Biochemist: The target is a DUF4156 domain-containing protein from Neisseria sp. 3986.

Target sequence: MMIRKPLLLLAAAAGLTACANNQTKLGTSGSQLSEIRYICIIDNPKAAQPELSSRIAQALQQNGIDSETVSLPAQRKRLYEKECQYNLRYSTAGNAQSLTQMSVLIRTPDHPVASLRYRPDPSDNVQQQIDNVIARLLMKQ

Starting nanobody sequence: DVQLQESGGGLVQAGGSLRLSCAASGSISDLYLMGWWRQAPGKEREFVARIVNRDTTTLADSVKGRFTISIDSAENTLALQMNRLKPEDTAVYYCFATSEKAYWGQGTQVTVSS

This is the structural model for those sequences.
């Protein structure tokens, strides 16, 4: 069941240089973004929301990108394998009830592909928030 | 914002067919991806089909050969033709669309009886 709009947060004209601007930045390998069909998501157990890697996987799949989650350090060897030539890293701010920011980075071992600092709409449930982060990350520039 | 409204769900016998429709309205000019997900009771959402840039289609393996996805360009209506339905296809079917964010419809129930 999707969570209805429980809270309106007026993000004050959030600090322009340090805060999320909801725009995807393309990195040195940014031209590869549209070619990605498989991503290895690096799990972040310190993120504010549990199961976030699986929510990211679902959002990637609806955009045509298959994935697997890699747990470090146990699965570090997996990141050297061909299928993990692209990895996704993420971090969050806020808490389990209220994500205030999410940062996402796609990269190869050597170069960044795309990154996004995103301020989720607090009226959306967490899966919808993640769906929106991934949609924005992948939107053509 | 974009609003999505599904229709066409219902009860059908195994082996039968249904056609789902999803009408898109609002700021639809930037939509580049539309599709269908489904969710059976107690299960996570499952990808069914998508169409990218109104011409490139992908279907989940479980529905290939049985389902067809299309867009009626004149009406901005996404369709899912479902043939040879099985009890395993029973689910709520959700339309989705993507531009600067993801948009979801409210869902339409499909029930396939043995």
């Amino acid at each position: 069941m999707m969570i209805r709009k429980p809270l309106l947060l007026l993000a004050a004209a959030a600090g322009l240089t340090a805060c999320a601007n909801n725009q995807t930045k393309l990195g040195t390998s940014g031209s590869q973004l549209s070619e990605i069909r498989y991503i290895c998501i690096i799990d972040n157990p310190k993120a504010a929301q549990p199961e976030l890697s699986s929510r990211i996987a679902q959002a990637l799949q609806q955009n045509g990108i298959d994935s697997e989650t890699v747990s470090l350090p146990a699965q570090r060897k997996r990141l050297y394998e061909k299928e993990c030539q692209y990895n996704l890293r993420y971090s969050t701010a806020g808490n389990a009830q209220s994500l205030t920011q999410m940062s996402v980075l796609i990269r190869t071992p050597d170069h960044p592909v795309a990154s996004l600092r995103y301020r989720p709409d607090p009226s959306d449930n967490v899966q919808q928030q993640i769906d929106n982060v991934i949609a924005r990350l992948l939107m053509k520039q | 914002d974009v609003q999505l409204q599904e229709s066409g769900g219902g009860l059908v016998q195994a082996g039968g067919s249904l056609r789902l429709s999803c009408a898109a309205s609002g700021s639809i000019s930037d939509l580049y991806l539309m599709g269908w997900w489904r969710q059976a009771p107690g299960k996570e959402r499952e990808f069914v089909a998508r169409i990218v840039n109104r011409d490139t289609t992908t279907l989940a393996d479980s529905v290939k050969g049985r389902f067809t996805i299309s867009i009626d360009s004149a009406e901005n209506t996404l369709a899912l033709q479902m043939n040879r339905l099985k009890p395993e296809d029973t689910a709520v079917y959700y339309c989705f669309a993507t531009s600067e964010k993801a948009y979801w419809g409210q869902g339409t129930q499909v029930t396939v009886s043995s």

All structures and binding effects here are computed, not measured.

The first step combines R50L in the binder's CDR2 with T98H and A102Q in CDR3, numbering each chain sequentially. What do the old residues touch, and what happens?

Structural biologist: Arg50 hydrogen-bonds to the backbone of target Gln61 and rests against Gly64. Binder Thr98 sits on target Ala135, while binder Ala102 touches target Asp131 and uses its backbone to hydrogen-bond with Gln128 and Asn132. The variant is expected to be a much weaker binder, so the starting design remains our template, the best so far. No reliable binding pose emerges. Leucine cannot make arginine's hydrogen bond, and the larger CDR3 side chains may crowd the target helix, but these effects cannot be separated.

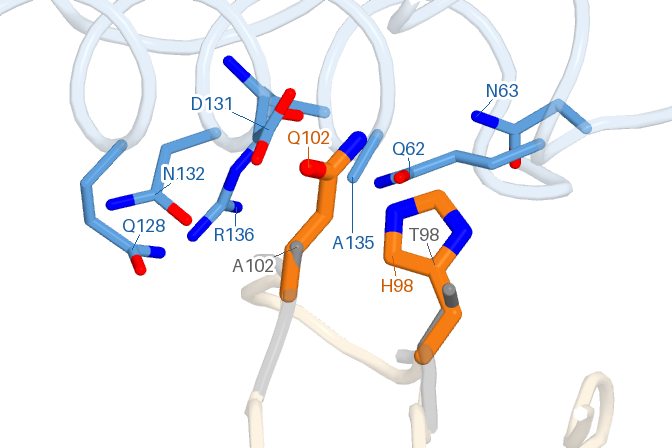
A102Q and T98H overlaid on the template's pose near target Asp131, Asn132 and Ala135, with old side chains gray, new ones orange and target residues blue. Here and below, any dashes link polar atoms that lie close in one sampled model; a bond that most other predictions lack is treated as absent in the text.

Biochemist: What about S99P, K101T and A102S, all in CDR3?

Structural biologist: Ser99 grazes target Ala135 and Met139, Lys101 lies against target Asn132, and Ala102 makes those backbone bonds. The modelled interaction gets much weaker, and the binder's placement is uncertain. Proline could bend the loop away from the helix, though either other edit may contribute.

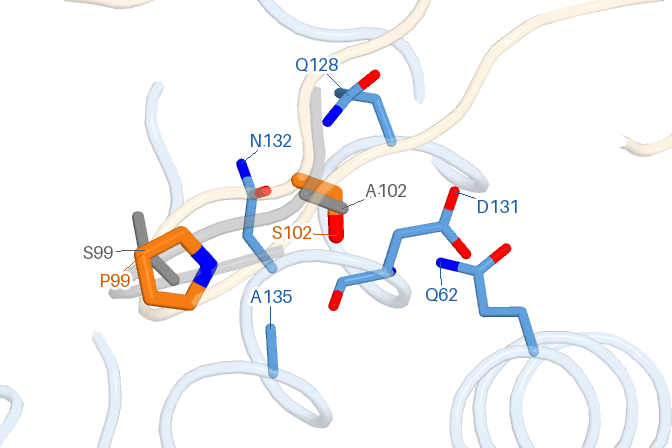
A102S and S99P overlaid on the template's pose near target Asp131, Asn132 and Ala135.

Biochemist: And S99H alone, replacing that lightly touching serine?

Structural biologist: This is expected to be a far weaker binder, with no dependable pose. The serine's faint contacts hardly explain it; perhaps the loop has no room for a ring.

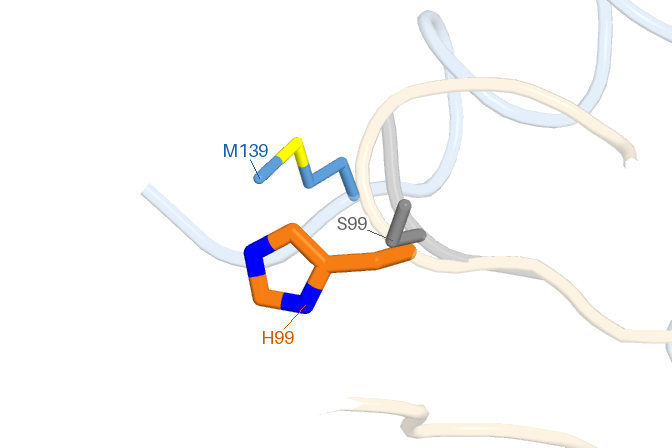
S99H overlaid on the template's pose beside target Met139.

Biochemist: In CDR1, Leu33 just brushes target Gln62 and Asn63. What does L33Y do?

Structural biologist: The modelled interaction becomes much weaker, and no convincing complex forms. Tyrosine is longer and more rigid than leucine, so it may not fit against the end of that target helix.

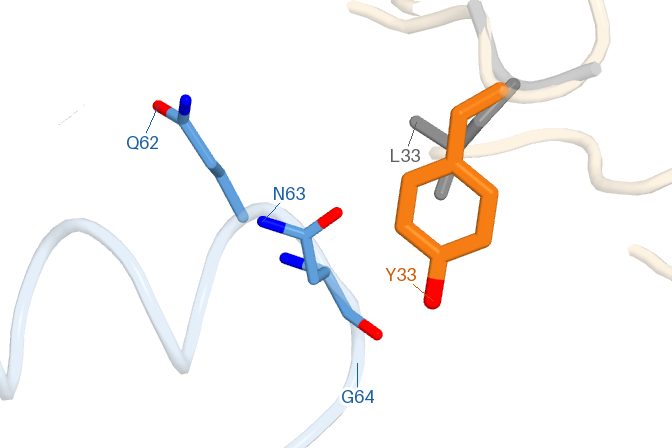
L33Y overlaid on the template's pose near target Gln62, Asn63 and Gly64.

Biochemist: Leu31, also in CDR1, has no consistent contact with the target. What does L31F do?

Structural biologist: It is expected to be a much stronger binder and becomes the template. Phe31 makes no lasting contact either, but its neighbour Tyr32 now hydrogen-bonds to the backbone of target Ala135 and lies against Leu138 and Met139. The benefit seems indirect: phenylalanine may reshape CDR1 so that the tyrosine ring reaches this hydrophobic patch.

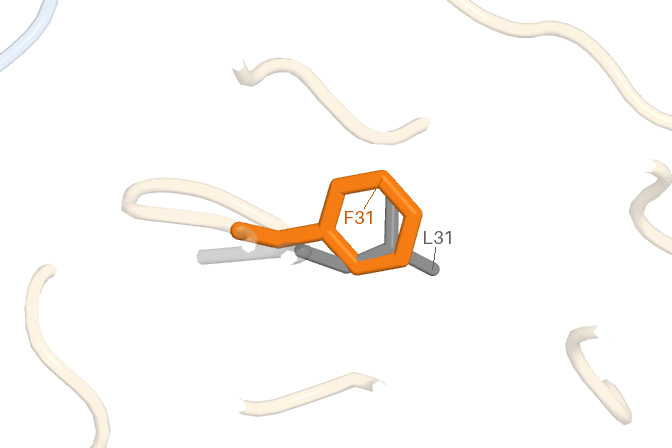
L31F, with no target residue near enough to be drawn.

Biochemist: How about D30S in CDR1 with E100R and A102P in CDR3?

Structural biologist: Asp30 has no regular partner. Glu100 leans on target Arg136 and hydrogen-bonds to it through its own backbone, as Ala102 does with target Gln128 and Asn132. The modelled interaction gets far weaker, leaving no trustworthy pose. The new arginine would put like charges together, and proline lacks a backbone NH to donate, so either could be responsible.

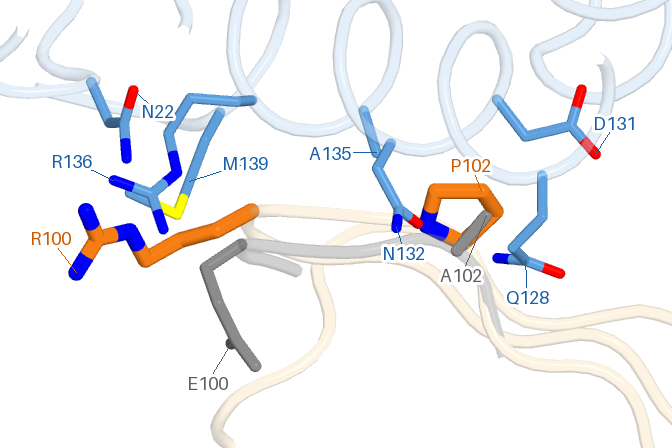
A102P and E100R overlaid on the template's pose near target Gln128, Asn132 and Arg136.

Biochemist: The next step spans all three loops, with L33T, N53Q and T98H. How does it fare?

Structural biologist: Leu33 now rests on target Asn63, Asn53 has no stable contact, and Thr98 sits on target Ala135. The result is expected to be a much weaker binder, and it cannot be placed reliably. Histidine at binder position 98 is again a suspect for crowding, though again it comes with other edits.

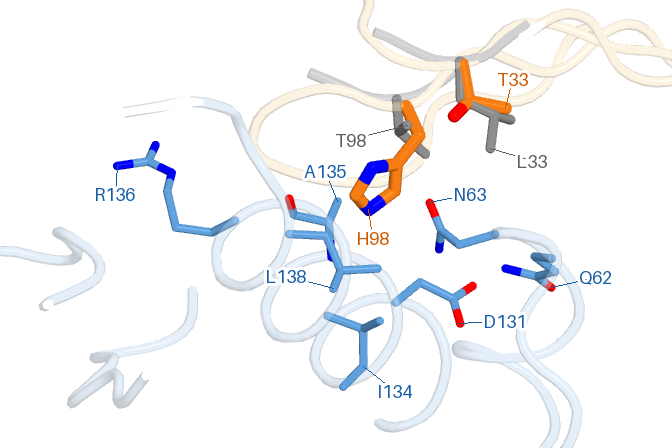
T98H and L33T overlaid on the template's pose near target Asn63 and Ala135.

Biochemist: Arg54 in CDR2 makes no sustained target contact. What comes of R54S?

Structural biologist: The modelled interaction gets much weaker. Ser54 does not engage the target either, while binder Tyr32 gains a hydrogen bond to target Asn63. These contacts do not explain the loss.

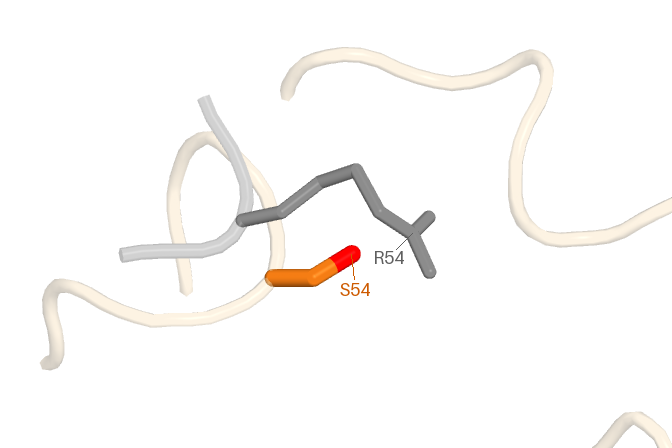
R54S, with no target residue within drawing range.

Biochemist: And K101R, keeping the positive charge where CDR3 meets target Asn132?

Structural biologist: That variant is expected to be a far weaker binder. Arg101 keeps the contact and adds a salt bridge to target Asp124. However, binder Tyr32 exchanges its hydrogen bond to the target's Ala135 backbone for one to Asn63. Reaching the new partner may disturb the fit elsewhere.

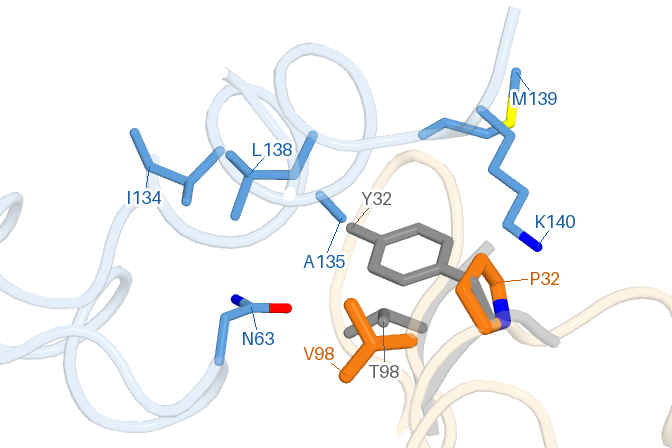
Y32P and T98V overlaid on the template's pose near target Asn63, Ala135 and Leu138.

Biochemist: What about Y32P in CDR1 with F96V and T98V in CDR3, the step that comes just before K101R, on the same template?

Structural biologist: Tyr32 engages target Ala135, Leu138 and Met139, Phe96 lies against target Gln62, and Thr98 touches target Ala135. The modelled interaction becomes far weaker, with no credible pose. Removing both aromatic rings probably strips away much of the packing surface.

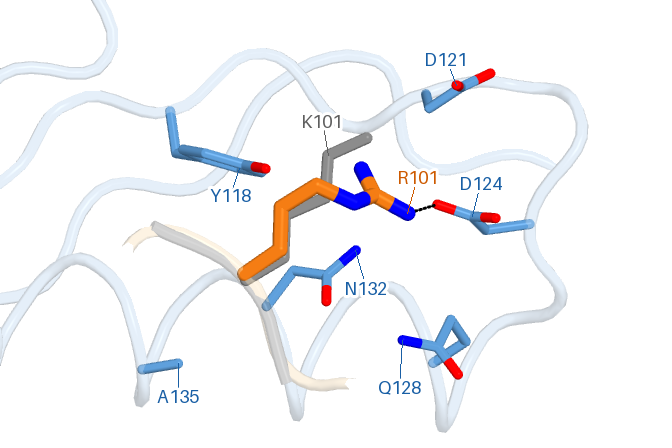
K101R near target Asp124, Gln128 and Asn132.

Biochemist: What happens with Y32P by itself, at the tyrosine facing that hydrophobic patch?

Structural biologist: It is expected to be a much weaker binder, again without a settled pose, so this edit is damaging even without the valines. Proline loses both the aromatic surface and the hydroxyl, and may also distort CDR1.

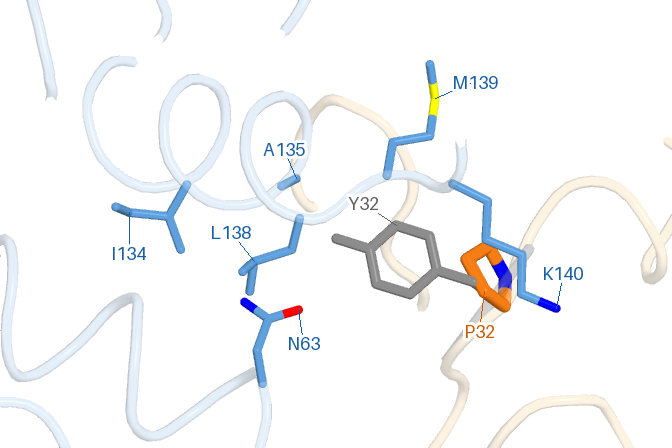
Y32P overlaid on the template's pose near target Ala135, Leu138 and Met139.

Biochemist: Asn53 in CDR2 has no regular target partner. How does N53D turn out?

Structural biologist: The modelled interaction gets much weaker, although Asp53 forms a salt bridge with target Lys140. The contacts give no clear reason. An exposed ion pair often gains little, because both charges are already well satisfied by water.

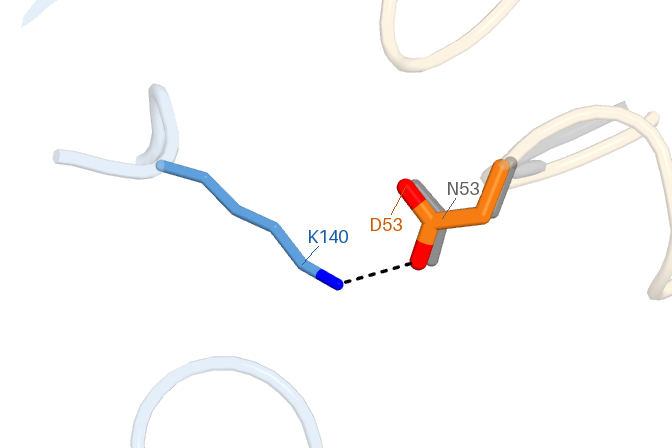
N53D beside target Lys140.

Biochemist: What about L33V and M34V in CDR1, together with R54S in CDR2?

Structural biologist: Leu33 rests on target Asn63, while Met34 and Arg54 have no persistent target contact. The modelled interaction gets stronger, and all three edits join L31F in the template. Val33 still meets target Asn63, Val34 stays out of contact, and Ser54 grazes target Lys140.

Elsewhere, the backbone of binder Ser29 gains a hydrogen bond to target Lys140, and binder Arg50 recovers the bond to the target's Gln61 backbone seen at the start. Binder Tyr32 settles against target Asn63, giving up its Ala135 bond and Met139 contact, and binder Ala102 loses its bond to target Gln128. The smaller valines may let CDR1 reseat itself. Since R54S alone is unfavorable, its effect either depends on them or is outweighed by them.

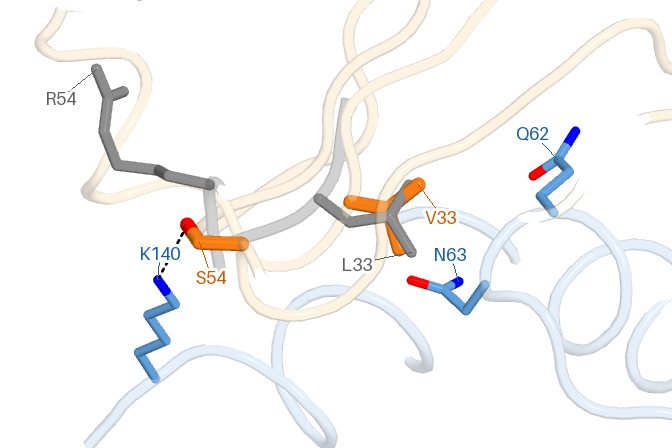
L33V and R54S near target Gln62, Asn63 and Lys140.

Biochemist: Glu100 in CDR3 now lies against target Arg136 and Met139, with its backbone bonded to that arginine. What does E100T do?

Structural biologist: The design is expected to be a much weaker binder, and its pose is unresolved. Threonine has the same backbone groups, so the side chain probably matters: glutamate offers greater reach and a negative charge beside the target's arginine.

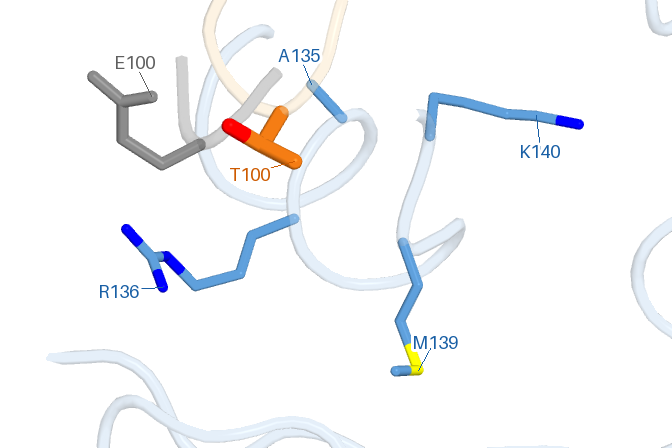
E100T near target Arg136 and Met139.

Biochemist: And V33I in CDR1 with F96L and T98L in CDR3?

Structural biologist: Val33 touches target Asn63, and Phe96 touches target Gln62. Thr98 now hydrogen-bonds to target Asn63 as well as sitting on Ala135. The modelled interaction gets far weaker, with no well-defined complex. Leucine at 98 adds bulk and removes a hydroxyl, which could spoil a snug polar site, although the lost ring at 96 or the larger residue at 33 could matter too.

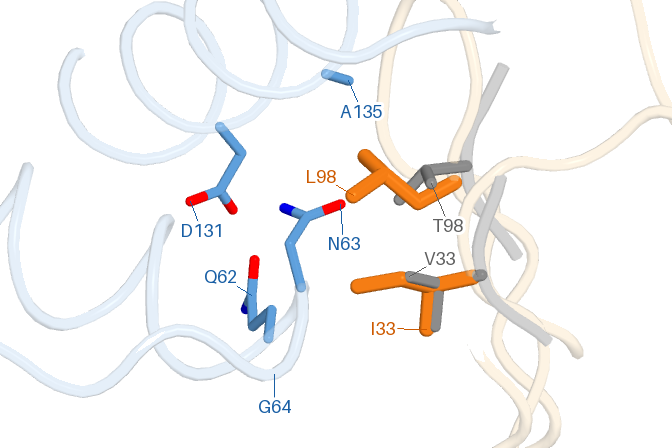
T98L and V33I overlaid on the template's pose near target Gln62, Asn63 and Ala135.

Biochemist: How do D30W and Y32R in CDR1 fare with F96M in CDR3?

Structural biologist: Asp30 skims target Lys140, Tyr32 lies against target Asn63 and Leu138, and Phe96 meets target Gln62. This is expected to be a much weaker binder. Trp30 only brushes target Met139 and Lys140, and Met96 keeps the contact with target Gln62. Arg32 hydrogen-bonds to target Asn63 and to the backbones of Asn63 and Leu138, while touching Leu138 and Lys140.

Yet binder Thr98 leaves target Ala135, and binder Glu100 loses its backbone bond to target Arg136. The new CDR1 bonds may come at the expense of CDR3's fit, and arginine next to the target's lysine may add repulsion.

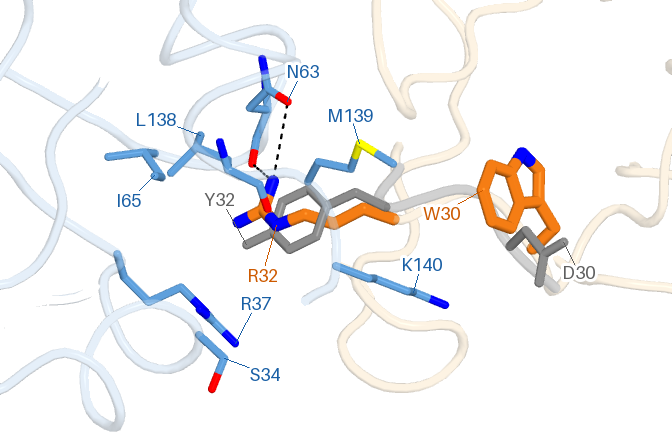
Y32R and D30W near target Asn63, Leu138, Met139 and Lys140.

Biochemist: What about three consecutive CDR3 edits, E100Y, K101Q and A102H?

Structural biologist: Glu100 engages target Arg136 and Met139, Lys101 rests on target Asn132, and Ala102 touches target Asp131 while its backbone bonds to Asn132. The modelled interaction becomes much weaker, and no pose is convincing. This stretch follows the target helix closely, so added rings and lost charges could both disrupt it.

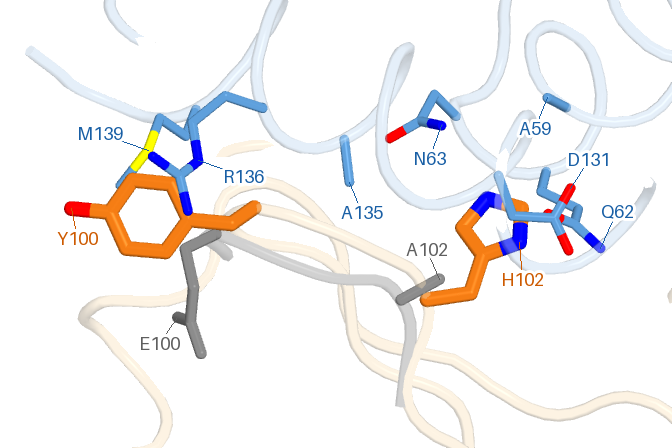
E100Y and A102H overlaid on the template's pose near target Asp131, Arg136 and Met139.

Biochemist: And Y32H, N53Y and A102V, one in each loop?

Structural biologist: Tyr32 contacts target Asn63 and Leu138, Asn53 grazes target Ser34 and Lys140, and Ala102 meets target Asp131 and Asn132. The variant is expected to be a far weaker binder. The pose moves, and neither His32 nor Tyr53 holds a contact, while Val102 keeps alanine's partners and adds target Gln62.

Binder Ser29 loses its bond to target Lys140, and target Asn63 loses both its contact with binder Val33 and its bond to binder Thr98. In the framework, Trp37 gains contact with target Gln58 and a hydrogen bond to Gln62, but binder Glu44 approaches the like-charged target Glu51. The binder seems to tilt away from CDR1, though no single edit can be blamed.

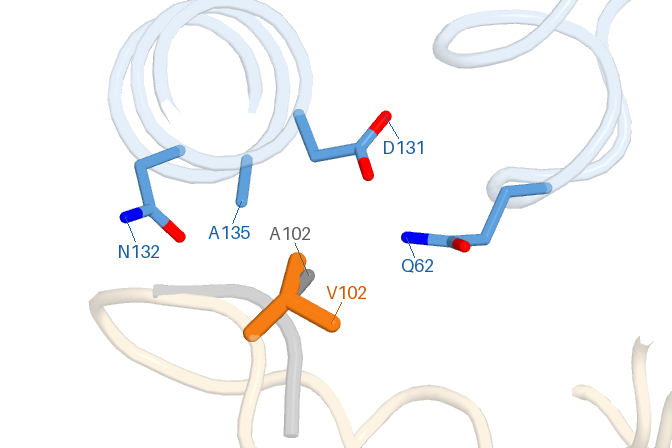
A102V near target Gln62, Asp131 and Asn132.

Biochemist: Which design is best overall?

Structural biologist: The one carrying L31F, L33V, M34V and R54S. It is expected to be a much stronger binder than the start, and its interface is predicted with confidence.

Final sequence: DVQLQESGGGLVQAGGSLRLSCAASGSISDFYVVGWWRQAPGKEREFVARIVNSDTTTLADSVKGRFTISIDSAENTLALQMNRLKPEDTAVYYCFATSEKAYWGQGTQVTVSS

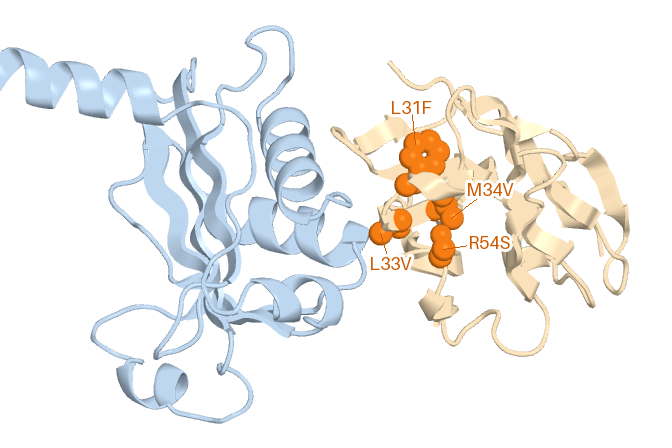
The whole final complex, with the target pale blue, the binder pale orange and side chains that differ from the start as orange spheres.

Biochemist: So what does this target want from a binder?

Structural biologist: The predictions favor a CDR3 that fits closely along the target helix from Asp131 to Arg136. That means a long, acidic Glu100 beside target Arg136, Lys101 against target Asn132, and a small Ser99. Compact Thr98, bonding to target Asn63, and Ala102, bonding through its backbone to target Asn132, also look worth keeping. Around the target's Gln61 to Gly64, the binder supplies aromatic packing from Trp37 and Phe96 and a hydrogen bond from Arg50. The evidence for binder positions 50, 96, 98 and 102 comes from combined edits, and for 37 from contacts alone.

In CDR1, the predictions favor Tyr32 against target Asn63 and Leu138, apparently supported by Phe31, with a modest aliphatic residue at 33 and the Ser29 backbone reaching target Lys140. They disfavor proline at binder position 32, tyrosine at 33, added bulk along CDR3, and new salt bridges or hydrogen bonds that come at the cost of the existing fit.